Researcher: The site on our target, a TetR/AcrR family transcriptional regulator C-terminal domain-containing protein from Candidatus Avoscillospira, mixes exposed aromatic and methionine side chains with glycines, polar groups and positive charges. A minibinder has to cover the greasy parts while accommodating the rest.

The target is: MASFTKRALRRTILTLLSQLPLDQITVKMIVDACGISRNTFYYHYDDISALLADALDAEFSQYTEECQERQLHRLLAAIADQPAVFAHIDNSQSREILHRRLQAYLESCVRRAMEEDGCGALPAKQRETMVVFFANGIWGLLRAWLVQGAQEPPEELLARLGMIRTMQTGAIARHCKMRPYSGEESPHILEG

The starting binder is: PITNEQLVEITAAAGYLWGQKNPSERERQSIIRTLERYIEENRDDEETRLYLEFILDFAEAAR

Backbone model:
Amino acid sequence: MASFTKRALRRTILTLLSQLPLDQITVKMIVDACGISRNTFYYHYDDISALLADALDAEFSQYTEECQERQLHRLLAAIADQPAVFAHIDNSQSREILHRRLQAYLESCVRRAMEEDGCGALPAKQRETMVVFFANGIWGLLRAWLVQGAQEPPEELLARLGMIRTMQTGAIARHCKMRPYSGEESPHILEG
Amino acid sequence: PITNEQLVEITAAAGYLWGQKNPSERERQSIIRTLERYIEENRDDEETRLYLEFILDFAEAAR
């Protein structure tokens, strides 16, 4: 029952966002659309922002592919399929909610890609800093795409993201005197 | 010396700049100047300095 109610609430806010800016959506509108009471809403969420954060987390968590490229492609396609939803969040006082939820997801994607490329040999601080850097780079690209209405085909955007990944792995190897990311034990030391 | 919070903040800003299609030259120069200041302030911490120099390379390439 609680799981069903939360799924209904998540779907409802995303449906309303396809039609209205986030700042115009009220708890009354949500509960009326779901056919529940205000008390039932507040049992699950403190406010609309809490619901939105949960809905975005649920939306992003369903893209759990083994391959970073397929995972990102599914995310891009989902965004392109519902650009009004993301525009209505991005143009609101709650834009930071979108950024934080998407950033957390992107960081997990980058972290997995770095592990797959053998960059686990880097010290933890360096590794996490690189995760932050590249996740924010992807966010910058996505935000520019969203601002333009997600018009560029997802496959072209993915190609630019692939270029960023190639630069990421090459840059790590070039700037560190430590082990290359290659994934194989290799005591290569770059001449300075 | 740079704090962890400062390092994360400038790293995020530089990454975001790099990902943008048409980054602001004003913002780009601000990030570059901040990175150059942090590099100077941390010249004796090789690990941190090398990382900031790596980030600086990306900020300079973002145009």

Modeller: All the structures and binding effects we discuss are computed predictions, with no measurement behind them. The binder presents its first and third helices to a largely helical surface. It has 63 residues, so any higher residue number belongs to the target.

Researcher: Taking the best design so far as the baseline, what does aspartate in place of Leu50 do?

Modeller: Leu50, on the binder's third helix, has no lasting contact with the target. Predicted affinity is higher with aspartate, and this becomes the baseline. Asp50 makes no lasting contact here either, so contacts don't explain the gain, though a polar group may suit this spot better than leucine.

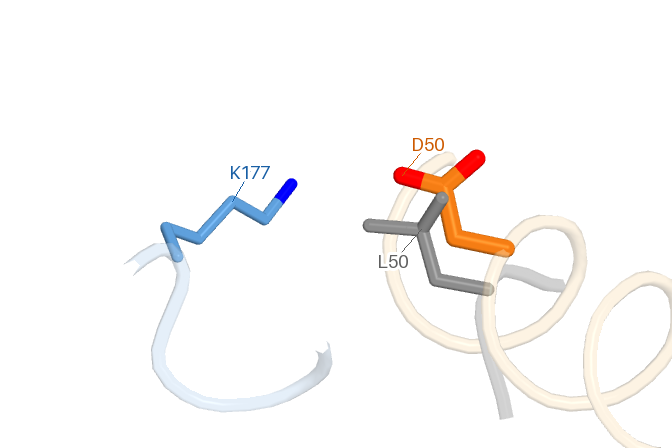
Aspartate in place of Leu50 near the target's Lys177, with the old side chain gray, the new one orange and target residues blue. Dashes in these pictures mark polar contacts in a single prediction; the description keeps to bonds found in a majority of the models.

Researcher: And leucine in place of Tyr16?

Modeller: Tyr16, on the first helix, lies against the target's Trp139 and Gly140. Predicted affinity is much lower, and no reliable bound arrangement emerges. Glycine leaves a flat patch that a ring can cover, and leucine probably fits it poorly.

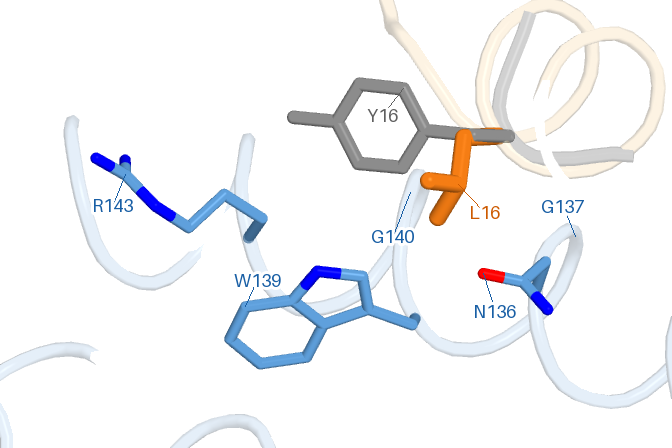
Leucine in place of Tyr16, overlaid on the earlier pose, near the target's Trp139, Gly140 and Arg143.

Researcher: What about phenylalanine in place of Ala14?

Modeller: Ala14, in the same helix, rests on the target's Phe133. This design has far lower predicted affinity, and its position on the target is uncertain. A space that suits a methyl group likely has no room for a ring.

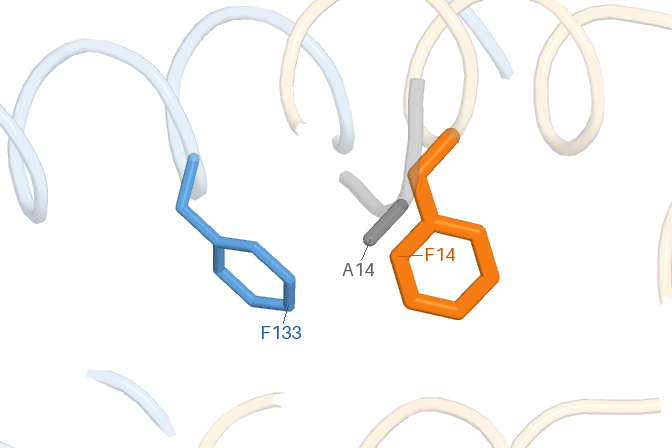
Phenylalanine in place of Ala14, overlaid on the earlier pose, beside the target's Phe133.

Researcher: How does threonine in place of Glu47 fare?

Modeller: Glu47, early in the third helix, only grazes the target's Pro123 and Gln126. Predicted affinity is nevertheless much lower, with no dependable binding geometry. Such light contacts hardly explain that, but threonine is shorter and less favorable in a helix.

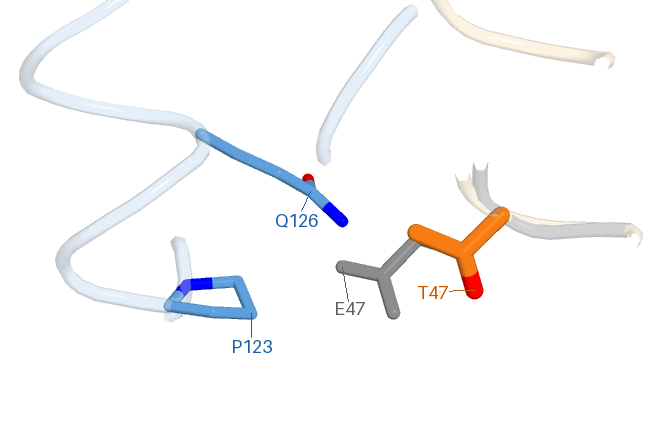
Threonine in place of Glu47, overlaid on the earlier pose, near the target's Pro123 and Gln126.

Researcher: Suppose we have valine in place of Tyr16.

Modeller: That removes the ring lying on the target's Trp139 and Gly140. Predicted affinity is far lower, and again the complex cannot be placed with confidence. Together with leucine, this suggests that greasiness alone is insufficient and the patch favors tyrosine's broad face.

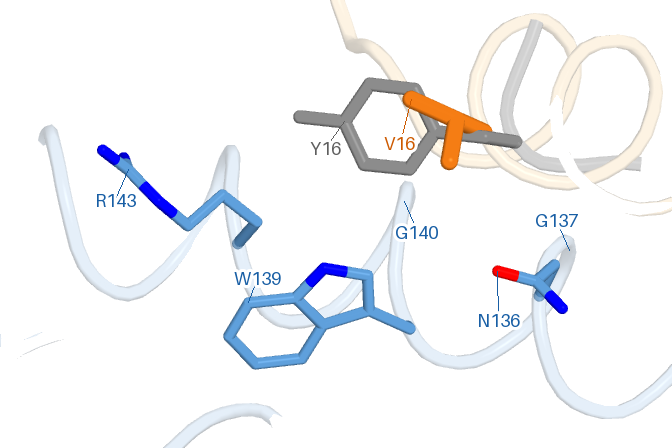
Valine in place of Tyr16, overlaid on the earlier pose, near the target's Trp139, Gly140 and Arg143.

Researcher: What happens with lysine in place of Leu7?

Modeller: Leu7, early in the first helix, leans on the target's Thr129. Predicted affinity ends up much lower. Lys7 only brushes that threonine, so it probably gives up useful packing while bringing positive charge toward the target's Lys125.

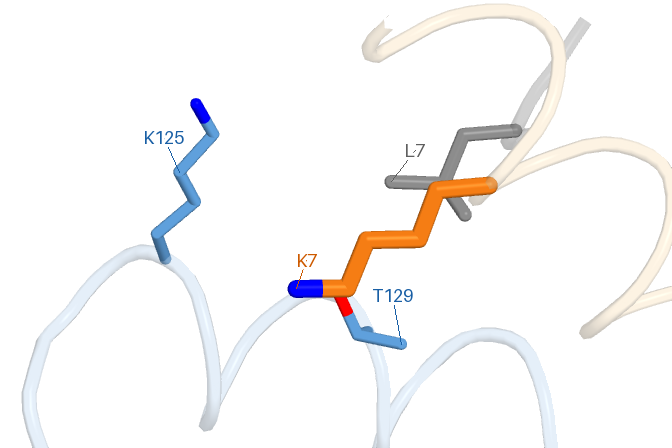
Lysine in place of Leu7, with the target's Lys125 and Thr129.

Researcher: And glutamate in place of Tyr51?

Modeller: Tyr51, on the third helix, sits against the target's Thr129 and hydrogen-bonds to its backbone. With glutamate, predicted affinity is higher, and the replacement joins Asp50 in the baseline. Glu51 lies along Gln126 and Thr129, and the binder's Thr48 gains a hydrogen bond to Lys125. The slimmer side chain may let the helix settle more comfortably.

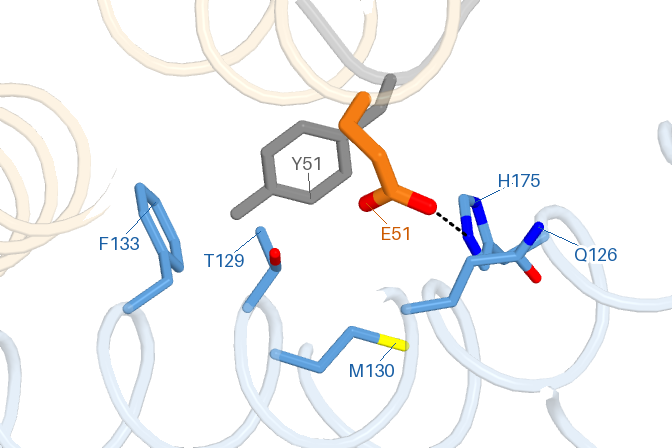
Glutamate in place of Tyr51, among the target's Gln126, Thr129, Met130, Phe133 and His175.

Researcher: What does isoleucine in place of Ala12 do?

Modeller: Ala12, on the first helix, lightly touches the target's Val132 and Asn136. Predicted affinity is lower, so alanine stays. Ile12 does press against Asn136, and the binder's Phe54 gains contact with Phe133, so the contacts don't account for the loss. Isoleucine may be somewhat bulky here.

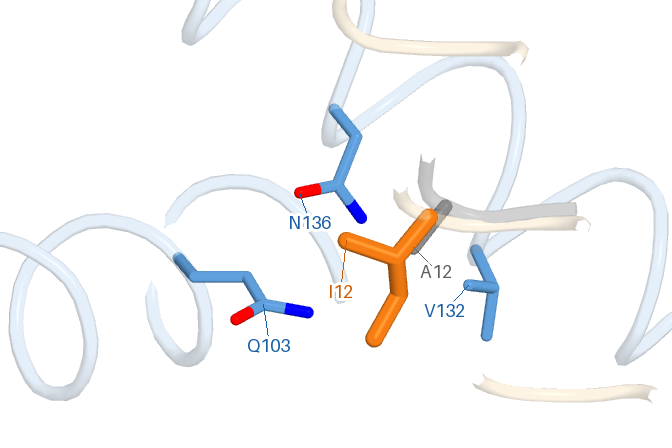
Isoleucine in place of Ala12, with the target's Gln103, Val132 and Asn136.

Researcher: Consider methionine in place of Gly19, leucine in place of Glu51 and tyrosine in place of Phe54 together.

Modeller: Gly19, on the first helix, skims the target's Gly137, Gly140 and Leu141. Glu51 meets Gln126 and Thr129, while Phe54, on the third helix, nestles against Met130, Phe134 and Ala171. The combination has much lower predicted affinity. Met19 contacts Gly137, Leu141 and Ile164, Leu51 keeps glutamate's partners, and Tyr54 trades Phe134 for His175. The binder's Leu7 and Ala12 gain packing, but its Gly15 loses a backbone hydrogen bond to Gly137. Methionine may wedge the helices apart, though no replacement can be blamed individually.

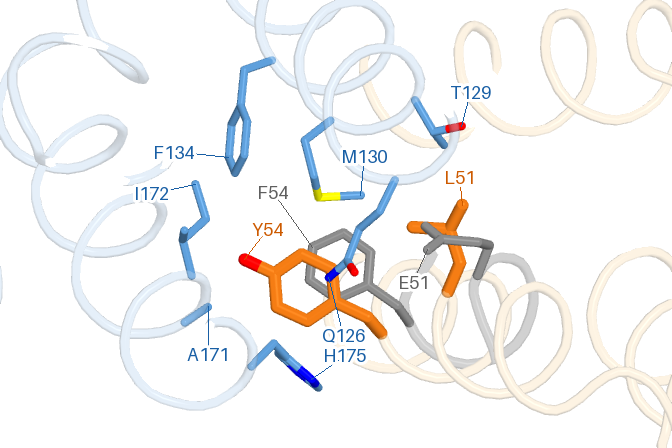
Tyrosine in place of Phe54 and leucine in place of Glu51, near the target's Gln126, Thr129, Met130, Phe134, Ala171 and His175.

Researcher: What about isoleucine in place of Leu7, glycine in place of Glu47 and isoleucine in place of Thr48?

Modeller: Leu7 now brushes the target's Lys125 and Thr129, Glu47 grazes Lys125 and Arg179, and Thr48 hydrogen-bonds to Lys125. Predicted affinity is far lower. None of the new residues keeps a stable contact. This edge of the interface seems to loosen, and glycine may weaken the helix, but the effects cannot be separated.

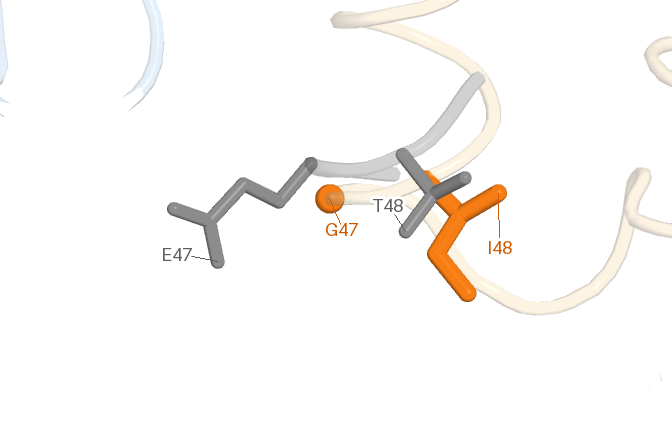
Glycine in place of Glu47 and isoleucine in place of Thr48, with the old binder overlaid on the new pose and no target residue near enough to draw.

Researcher: How about lysine in place of Glu51?

Modeller: Glu51 lies along the target's Gln126 and Thr129. Lysine gives a much lower predicted affinity. It scarcely reaches Thr129, the binder's Thr11 loses its packing there, and Thr48 loses its bond to Lys125. Lysine apparently brings a charge near Lys125 without making contacts that compensate.

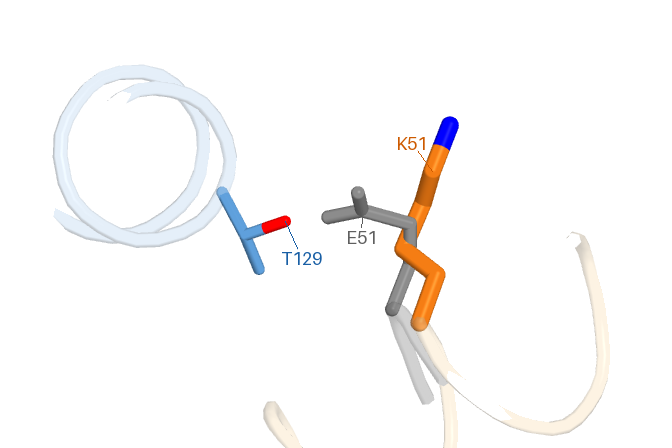
Lysine in place of Glu51 near the target's Thr129, with the old binder overlaid on the new pose.

Researcher: And leucine in place of Phe58?

Modeller: Phe58, late in the third helix, contacts the target's Phe133 and Ala171. Predicted affinity is about the same, and phenylalanine stays. Leu58 meets Phe133 and Phe134, which may offset the contacts lost by the binder's Trp18, Thr48 and Glu51. A ring seems dispensable here.

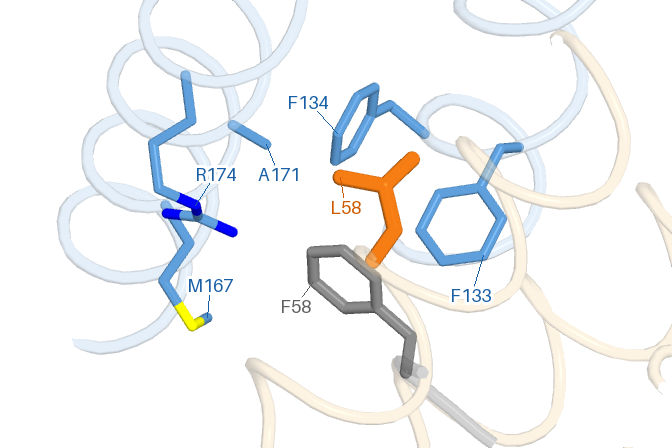
Leucine in place of Phe58, among the target's Phe133, Phe134, Met167, Ala171 and Arg174.

Researcher: What does methionine in place of Glu46 change?

Modeller: Glu46, on the third helix, has no persistent partner on the target. Predicted affinity is essentially unchanged, so the baseline stands. Met46 finds no partner either, which suggests the position lies outside the interface.

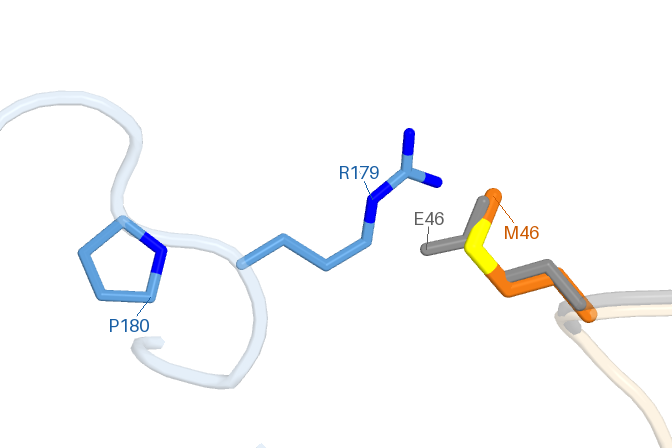
Methionine in place of Glu46, near the target's Arg179 and Pro180.

Researcher: What about serine in place of Asp50?

Modeller: In the current baseline, Asp50 forms a salt bridge with the target's Arg179. Predicted affinity holds roughly level, and aspartate is kept. Ser50 merely brushes His175, so the bridge seems to add little. Being small and polar may matter more than charge.

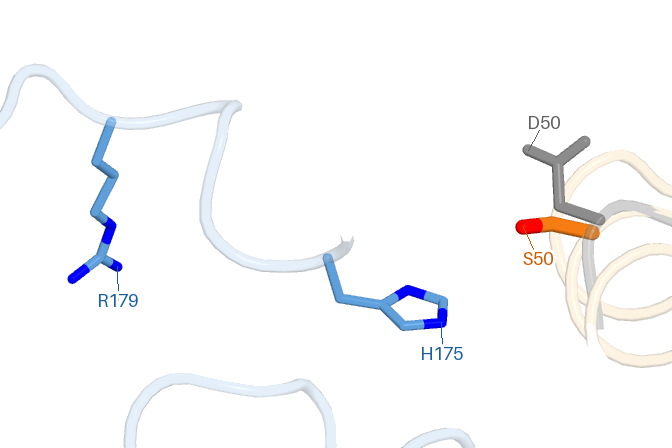
Serine in place of Asp50, with the target's His175 and Arg179.

Researcher: And aspartate in place of Asn4?

Modeller: Asn4, near the start of the first helix, makes no regular contact with the target. Here predicted affinity is higher, and Asp4 enters the baseline. It just reaches the target's Lys125, so charge attraction may help. Negative charge also tends to stabilize a helix's amino end.

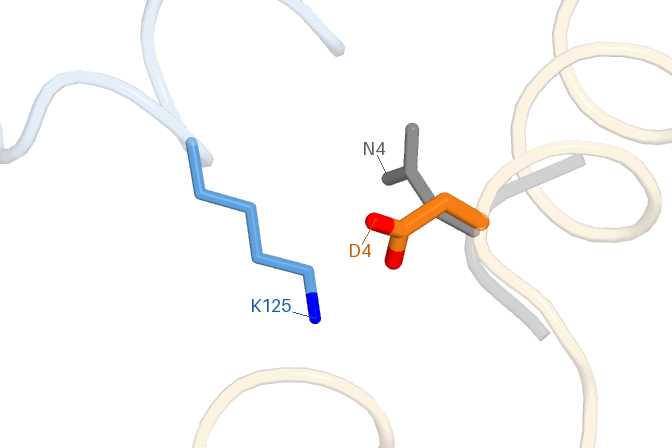
Aspartate in place of Asn4, near the target's Lys125.

Researcher: Take valine in place of Ala12, methionine in place of Glu47 and arginine in place of Glu51.

Modeller: Ala12 skims the target's Val132 and Asn136, Glu47 grazes Pro123 and Lys125, and Glu51 rests on Gln126 and Thr129. Predicted affinity is higher, and all three carry forward. Val12 meets Asn136, and Met47 lies against Pro123 and Lys125. Arg51 runs along Lys125, Gln126 and Thr129, hydrogen-bonding to the backbone of Lys125 and to Thr129, while its own backbone bonds to Gln126. The binder's Phe54 shifts off Ala171 toward Thr129, Met130 and Phe133. Arginine's bonds may outweigh repulsion from Lys125 in a way lysine could not, but the credit belongs to the combination.

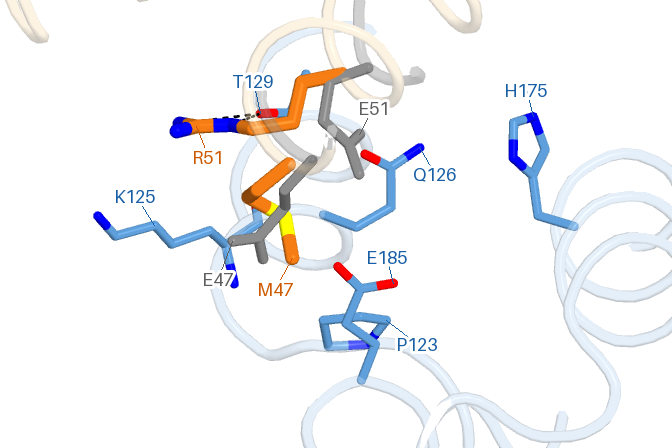
Arginine in place of Glu51 and methionine in place of Glu47, with the target's Pro123, Lys125, Gln126 and Thr129.

Researcher: What about threonine in place of Val12, glutamine in place of Glu46 and tyrosine in place of Phe54?

Modeller: Val12 touches the target's Asn136, Glu46 has no lasting partner, and Phe54 sits among Thr129, Met130, Phe133, Phe134 and His175. Predicted affinity is much lower, with no trustworthy arrangement of the complex. Burying tyrosine's hydroxyl could be costly, and both designs containing Tyr54 fare badly, but neither isolates it.

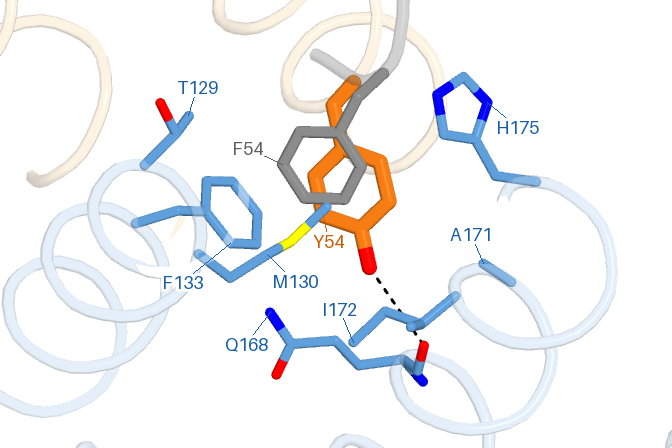
Tyrosine in place of Phe54, near the target's Thr129, Met130, Phe133, Ala171 and His175.

Researcher: And methionine in place of Phe58?

Modeller: Phe58 now contacts the target's Phe133, Phe134, Met167 and Ala171. Methionine leaves predicted affinity far lower and the binder's placement unresolved. Since leucine is tolerated, albeit in an earlier baseline, the problem may be methionine's slender, flexible shape.

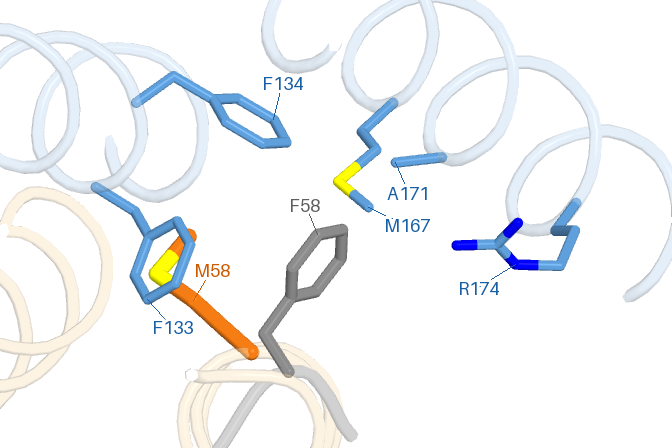
Methionine in place of Phe58, overlaid on the earlier pose, among the target's Phe133, Phe134, Met167, Ala171 and Arg174.

Researcher: Which design is best overall?

Modeller: The one carrying Asp4, Val12, Met47, Asp50 and Arg51. Its predicted affinity is much higher than the starting binder's, and its interface is modelled with confidence.

Its sequence is: PITDEQLVEITVAAGYLWGQKNPSERERQSIIRTLERYIEENRDDEMTRDRLEFILDFAEAAR

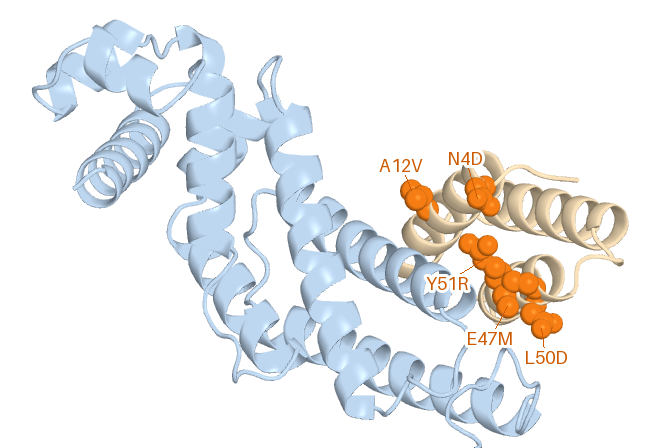
The whole final complex, with the target pale blue, the binder pale orange and side chains that differ from the start as orange spheres.

Researcher: So what does this target want from a binder?

Modeller: The predictions favor nonpolar cover for the target's Phe133, Phe134 and neighboring methionines, supplied by the binder's Trp18, Phe54, Ile55 and Phe58, with Thr11 alongside. Position 58 accepts phenylalanine or leucine. On the first helix, they favor small Ala14, tyrosine at 16 over the target's Trp139 and Gly140, and leucine at 7. The best design also keeps Gly15 and Gly19, where the backbones come close.

Around the rim, they favor aspartate at 4 and a small polar residue at 50. Position 51 does well with glutamate, or with hydrogen-bonding arginine accompanied by Val12 and Met47.

They argue against a ring at 14, leucine or valine at 16, lysine at 7 or 51, isoleucine at 12, threonine at 47 and methionine at 58. Methionine at 19 and tyrosine at 54 are also suspect, though only from combined replacements.